# Tuning a minibinder against a bacterial DUF2190 family protein

The surface this binder covered on its target, a bacterial DUF2190 family protein, consisted mostly of β-strands, with exposed hydrophobic side chains and backbone groups available for hydrogen bonding. The 83-residue minibinder had three helices, with a long loop joining the first two. All structures and binding effects described here were computed, not measured.

Target sequence: MSQATAGTLDITFKAGADLTNFKYHFVKLDGSGGVVSCGVAKELSIGILQNAPAEGKAARVRLLGTSKLVMGGACSENALLTPDVNGHGVLANTDKDYVGAIALEASGGADEIIEVLITKLHLIVSA

Starting binder: SQEPVIKAVQENNRRMVKAFKKVFAKKGIATEDEEEEDEDAEATEEAVKILEKFQEVQQQAYQNGDPESAQEAALKVIEQLAS

This is the structural model for those sequences.
Amino acid sequence: MSQATAGTLDITFKAGADLTNFKYHFVKLDGSGGVVSCGVAKELSIGILQNAPAEGKAARVRLLGTSKLVMGGACSENALLTPDVNGHGVLANTDKDYVGAIALEASGGADEIIEVLITKLHLIVSA
Amino acid sequence: SQEPVIKAVQENNRRMVKAFKKVFAKKGIATEDEEEEDEDAEATEEAVKILEKFQEVQQQAYQNGDPESAQEAALKVIEQLAS
Repeated sequence: MSQATAGTLDITFKAGADLTNFKYHFVKLDGSGGVVSCGVAKELSIGILQNAPAEGKAARVRLLGTSKLVMGGACSENALLTPDVNGHGVLANTDKDYVGAIALEASGGADEIIEVLITKLHLIVSA
Repeated sequence: SQEPVIKAVQENNRRMVKAFKKVFAKKGIATEDEEEEDEDAEATEEAVKILEKFQEVQQQAYQNGDPESAQEAALKVIEQLAS
């Protein structure tokens, strides 16, 4: 057994929609005790989905730790990431953007899956 | 540079994991930090409320102040619930 759990926190929620195509997407609380994929650019996320449940089934969500994340565009290593309208990771680039992850490797473009460090921050761009 | 930000985030994540694990354990909420996971565990309404409170405090404090203060304020709420 490794020490990987020292920085990892997973919680299981009810899938509030069909999430069978949303493994490794940003997810959010659905207001009814479950989760759905993020669907609004730069919105708050609670973490990244670790499985692909049907609606009503167990959705395993990583709240903190490292995780894979499906990308919506290119980024460099160490980029600050926020959800896009599809629950993918894209570059956070505007003051106050939610920052849900930091890229631990570069991405060449949309639909790539990369390793990220989950965060719960907001971007500061003021001089 | 990005390196000091990543280091600070890693330290903060360790503190948040510790605080959340403590409050979830106090409330009897299962966390998935084993090498193999059971699929039938579900978060209670208490876990949802705790997470909603964390997000609310962090966002409000961020809107009203320095982001470092916002992160600390949200973490302190979780730590208070754990004590």

Each candidate was compared with the parent sequence, meaning the best design up to that point.

## Candidate 1

Binder arginine 14 went to tyrosine and glutamate 42 to arginine. Arg14 had no stable contact, and Glu42 grazed target Thr12. Following these substitutions, the predicted complex was about equally stable, so the parent stayed. Tyr14 packed against target Ala6, apparently adding little, and Arg42 found no partner.

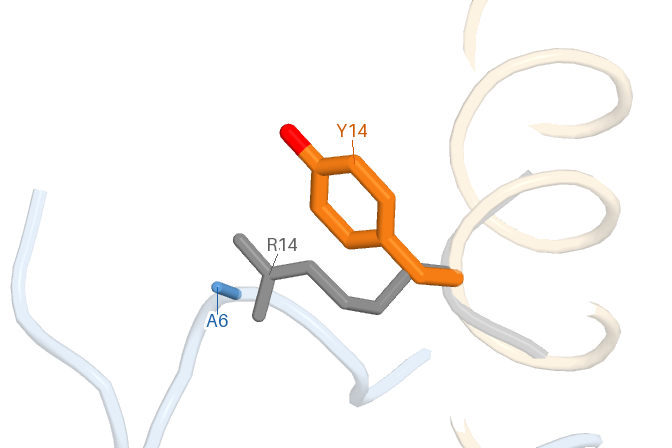
Arginine 14 to tyrosine is shown near target Ala6, with the old side chain gray, the new one orange and the target blue. In every panel, a dashed line is a polar contact in that particular model; the text counts only contacts that most of the models share.

## Candidate 2

Phenylalanine 24 and glutamate 32 both went to glutamine. Phe24 had rested on target Leu9 and Ile11, while Glu32 shared a backbone hydrogen bond with target Asp10. Here the substitutions lowered predicted binding and were dropped. No reliable binding arrangement emerged, plausibly because a polar amide replaced a ring covering hydrophobic residues.

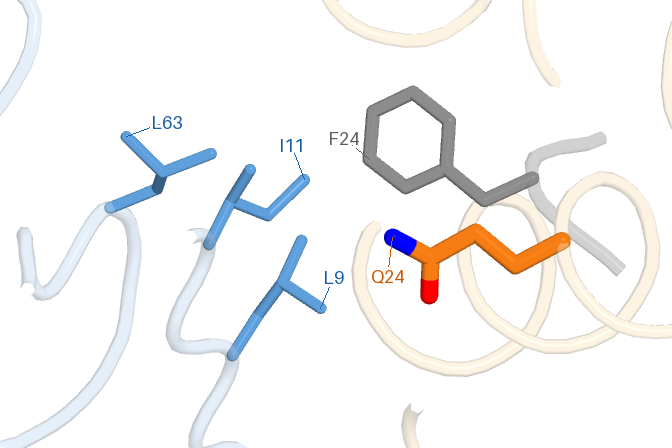
Phenylalanine 24 to glutamine is shown with target Leu9, Ile11 and Leu63.

## Candidate 3

Glutamine 10, which brushed target Leu117, went to asparagine, and glutamate 32, backbone-bonded to target Asp10, went to leucine. Where these substitutions were made, modelled affinity was roughly preserved, and the parent stood. Asn10 made only faint contact. Leu32 reached target Arg60 and kept the backbone bond, which evidently did not require glutamate.

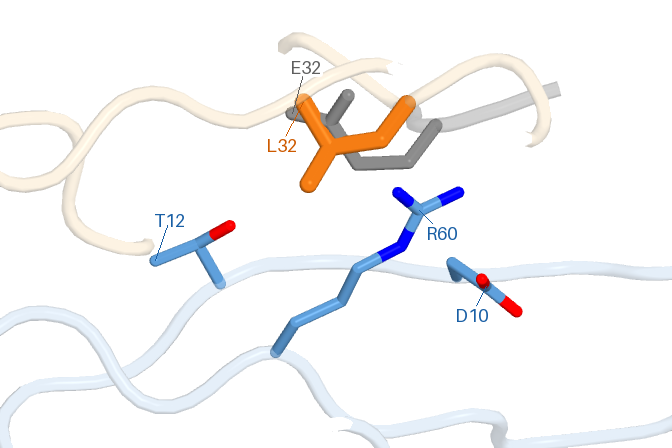
Glutamate 32 to leucine appears beside target Asp10, Thr12 and Arg60.

## Candidate 4

In helix 1, methionine 16 and valine 17 both went to leucine. Each had touched target Leu64, and Val17 also met target Gly7, Thr8 and Leu9. Introducing the pair gave an improvement in predicted binding and a new parent sequence. Both leucines kept Leu64; Leu16 added target Lys120, while Leu17 shed its other contacts. Leucine favors helices more than valine does and may have seated this one better, though neither substitution was tested alone.

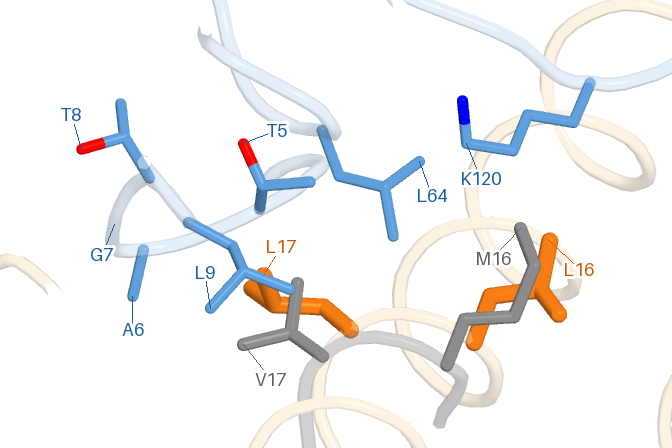
Methionine 16 and valine 17, each changed to leucine, appear with target Leu9, Leu64 and Lys120.

## Candidate 5

Phenylalanine 24 went to glutamate and valine 48 to phenylalanine. The former had covered target Leu9, Ile11 and Leu63, the latter target Phe13, Leu29 and Gly33. The pair was strongly unfavorable for predicted binding and was discarded. The binder could not be placed with confidence. Burying a charge, crowding valine's site, or both could have been responsible.

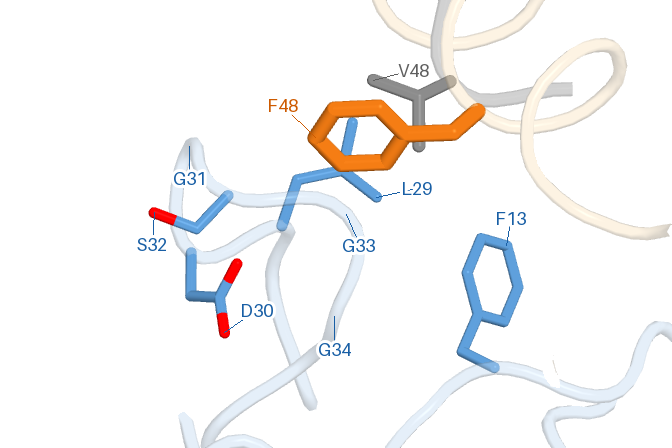
Valine 48 to phenylalanine is shown with target Phe13, Leu29 and Gly33.

## Candidate 6

Valine 9, against target Thr119 and Leu121, went to methionine, and leucine 51, against target Phe13, Ile46 and Leu63, went to asparagine. As modelled, this appeared to leave binding largely unaffected, and the parent remained. Met9 met target Leu80, Ile102 and Leu121, perhaps offsetting the looser contact of the polar Asn51.

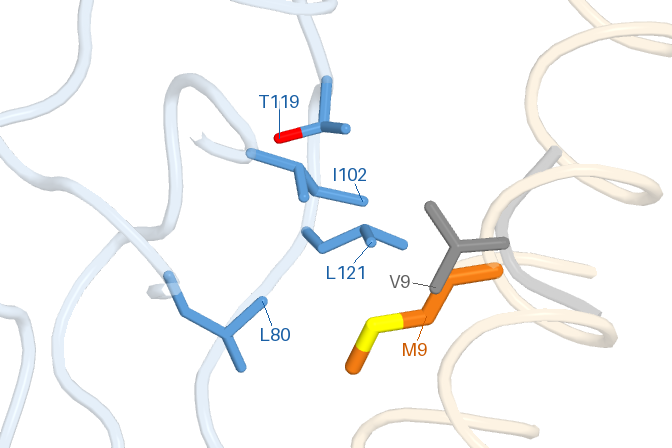
Valine 9 to methionine appears among target Leu80, Ile102, Thr119 and Leu121.

## Candidate 7

In the long loop, alanine 30 and threonine 31 both went to valine. Ala30 had skimmed target Asp10 and Ile11, and Thr31 lay on target Leu9. Afterwards, the computed complex was about as stable, so neither was kept. Val31 added packing on Ile11, but the contacts did not explain why no benefit followed.

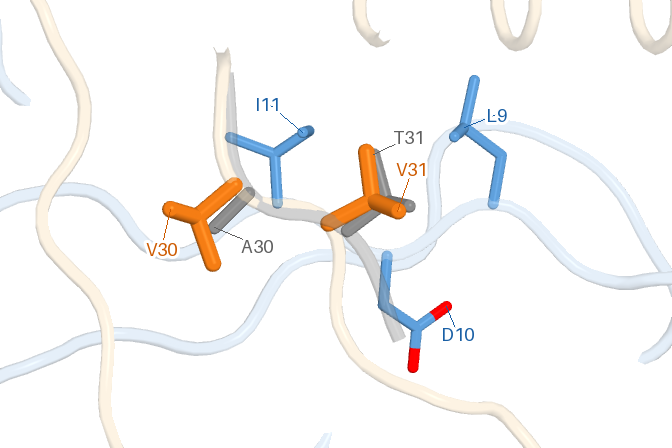
Alanine 30 and threonine 31, each changed to valine, appear with target Leu9, Asp10 and Ile11.

## Candidate 8

Phenylalanine 20, on target Leu9 and Leu64, went to tyrosine, and glutamate 37, without a steady partner, went to arginine. Here predicted binding held about steady, leaving the parent in place. Tyr20 kept both contacts, probably because the ring survived. Arg37 sat near target Arg60, a potentially repulsive pairing.

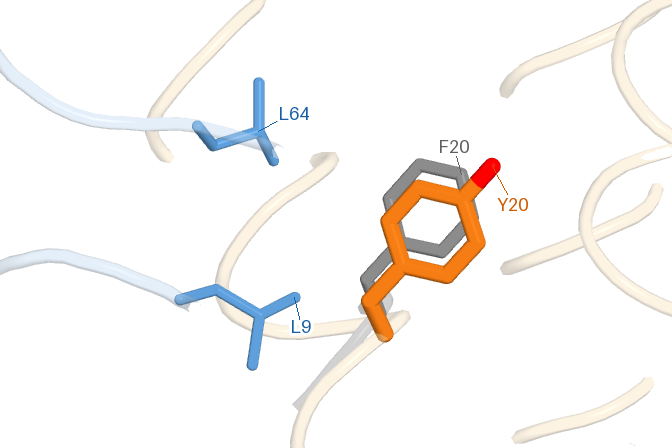
Phenylalanine 20 to tyrosine is shown with target Leu9 and Leu64.

## Candidate 9

Leucine 16 went to valine and phenylalanine 54 to tyrosine. Both had touched target Lys120, and Leu16 also met target Leu64. With these substitutions, predicted affinity slipped, and the parent was retained. Tyr54 still reached Lys120 but Val16 did not, suggesting that the shorter side chain contributed to the loss.

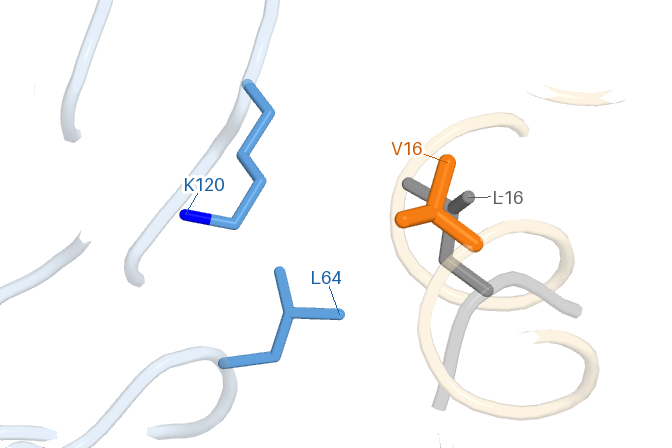
Leucine 16 to valine appears beside target Leu64 and Lys120.

## Candidate 10

Glutamine 2 went to asparagine and asparagine 13 to glutamate. Gln2 had grazed target Asn78, and Asn13 lightly touched target Leu64 and Leu117 through Thr119. Introducing both improved computed binding, making this the parent sequence. Asn2 had no lasting contact, whereas Glu13 packed on Leu117 and hydrogen-bonded to the backbone of target Gly65. Its longer reach and carboxylate acceptor may explain the gain.

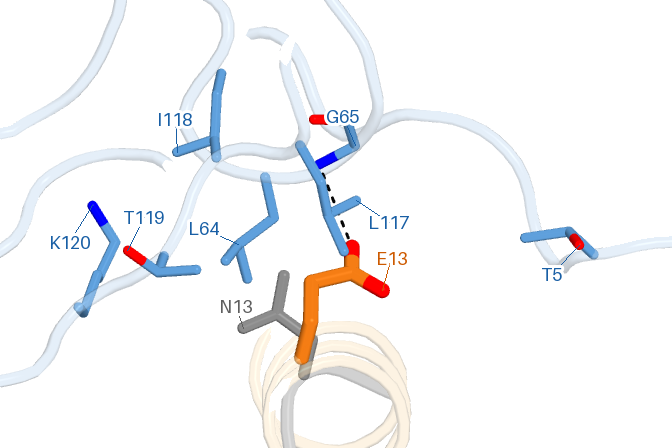
Asparagine 13 to glutamate is shown with target Leu64, Gly65 and Leu117.

## Candidate 11

Glutamate 36 went to valine, leucine 51 to phenylalanine, glutamate 52 to arginine and glutamine 55 to glutamate. On the target, Glu36 had brushed Ala58, Leu51 covered Phe13, Ile46 and Leu63, Glu52 touched Leu29, and Gln55 met Leu44 and hydrogen-bonded to the Ser45 backbone. The set was highly unfavorable for predicted binding and was rejected. No dependable complex emerged, so crowding at position 51 and a lost hydrogen-bond donor at 55 remained guesses.

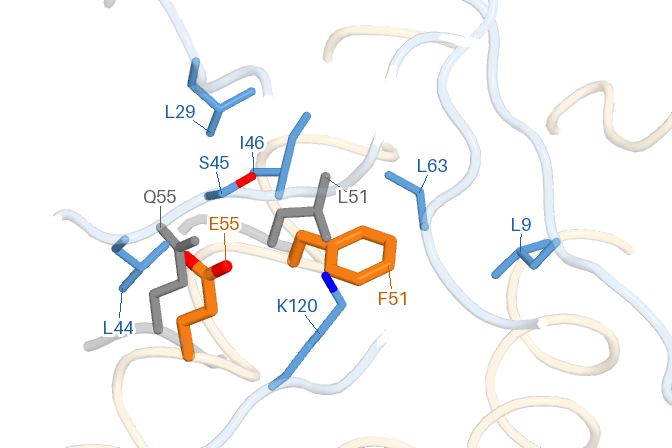
Leucine 51 to phenylalanine and glutamine 55 to glutamate appear with target Leu44, Ser45, Ile46 and Leu63.

## Candidate 12

Aspartate 33 went to glycine, glutamate 34 to alanine, glutamate 39 to tyrosine and tyrosine 62 to arginine. The acidic loop residues had lacked stable contacts, while Tyr62 in helix 2 lay on target His122 and Ile124. The modelled combination appeared to enhance binding and became the parent sequence.

The backbones of Gly33 and Ala34 hydrogen-bonded to target Asp10 and Thr12, respectively, and Tyr39 covered target Phe13, Lys14 and Ala58. Binder Thr31 and Glu37 gained backbone bonds too. Arg62 packed on target Lys96, Tyr98 and His122 and bonded to the Lys96 backbone. A less acidic loop may have settled more easily along the strands, but its share could not be separated from arginine's.

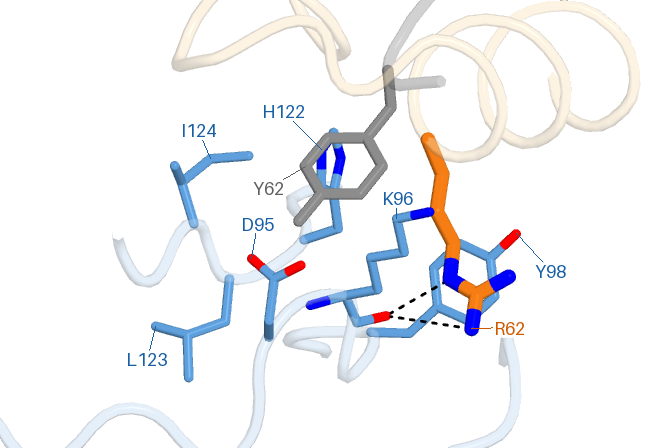
Tyrosine 62 to arginine is shown with target Lys96, Tyr98, His122 and Ile124.

## Candidate 13

Asparagine 2, now just reaching target Asn78, went to serine, and alanine 74 in helix 3, with no steady contact, went to methionine. Following these substitutions, the predicted complex was more stable, and both were carried forward. Ser2 only grazed Asn78, as Met74 did target Lys120, so their contacts offered little explanation.

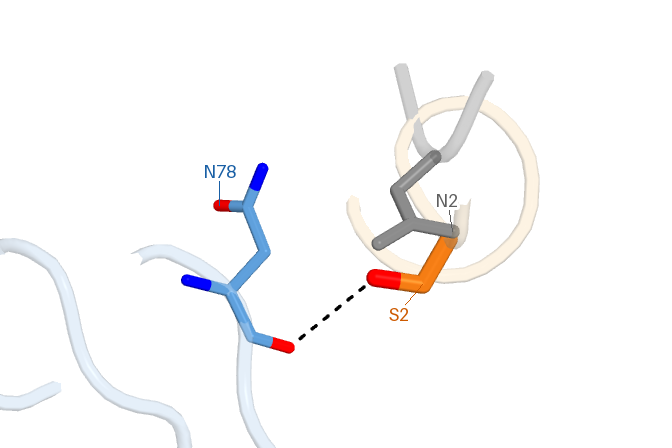
Asparagine 2 to serine appears near target Asn78.

## Candidate 14

Alanine 41 went to leucine and threonine 44 to glycine. Ala41 had no regular partner, while Thr44 touched target Phe13 and bonded to the backbone of target Thr12. Here expected binding stayed about level, and the parent stood. Both new residues made only glancing contact, suggesting that threonine's interactions were dispensable in this setting.

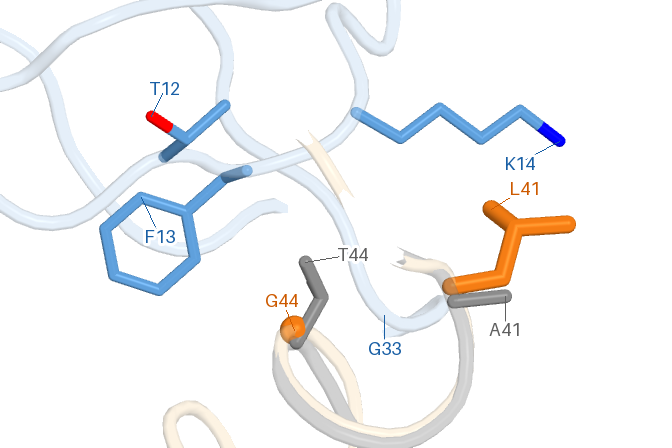
Alanine 41 to leucine and threonine 44 to glycine appear with target Thr12, Phe13 and Lys14.

## Candidate 15

Along helix 2, threonine 44 went to serine, glutamine 55 to threonine, glutamine 58 to aspartate and arginine 62 to glutamine. Thr44, Gln55 and Arg62 had bonded to the target backbone at Thr12, Ser45 and Lys96, respectively, while Gln58 made only light contact. Where these substitutions were made, predicted affinity fell sharply, and none was kept. Those bonds vanished, although Asp58 gained one to target His122. The shorter side chains at 55 and 62 probably mattered more, since glycine had been tolerated at 44.

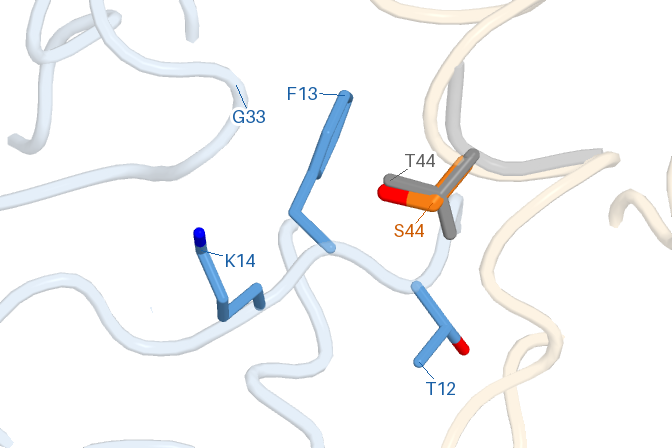
Threonine 44 to serine is shown with target Thr12, Phe13, Lys14 and Gly33.

## Candidate 16

Leucine 17, by now against target Gly7, Thr8 and Leu64, went to methionine, and glutamate 36, skimming target Ala58, went to arginine. As modelled, the pair appeared to leave binding essentially unaffected and was not adopted. Similarly hydrophobic, Met17 kept leucine's contacts, and Arg36 stayed peripheral. Binder Gly33 and Ala34 lost their hydrogen bonds to the target without evident cost.

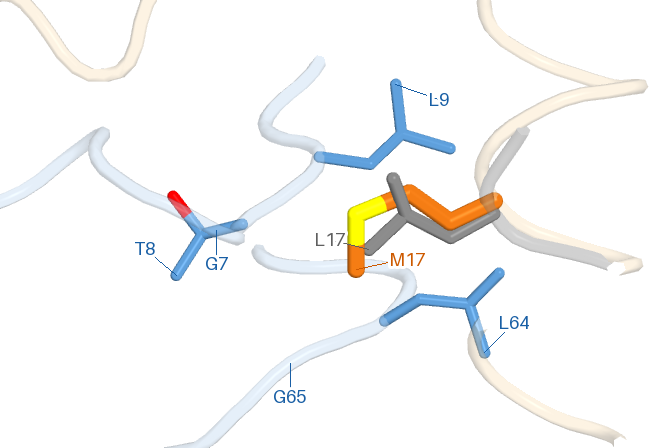
Leucine 17 to methionine appears beside target Gly7, Thr8 and Leu64.

## What this target wants from a binder

Candidate 13 was the best overall, combining its substitutions with those of candidates 4, 10 and 12. It was predicted to bind far better than the starting design, with a confidently modelled interface.

Final binder: SSEPVIKAVQENERRLLKAFKKVFAKKGIATEGAEEEDYDAEATEEAVKILEKFQEVQQQARQNGDPESAQEAMLKVIEQLAS

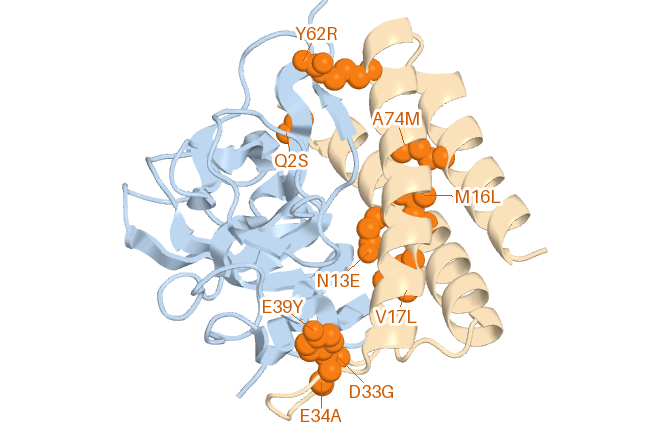
The final complex is shown with the target pale blue, the binder pale orange and side chains that differ from the start as orange spheres.

Substitutions always came in groups, so individual preferences remain inferences. On binder helix 1, the predictions favored a hydrophobic face over target Leu9, Ile11, Leu63 and Leu64: leucine at 16, leucine or methionine at 17, an aromatic ring at 20 and phenylalanine at 24. Glutamate suited position 13, although its hydrogen bond did not persist in the final model. In the loop, they favored small residues at 33 and 34 and tyrosine at 39, with the backbone running along target Asp10 and Thr12.

On helix 2, they favored moderately sized side chains at 48 and 51 against target Phe13, and long hydrogen-bond donors, Gln55 and Arg62, reaching the target backbone. The combinations predicted to bind worse suggested avoiding polar residues at 24, valine at 16, phenylalanine at 48 or 51, glutamate at 55, and shorter side chains at 55 and 62.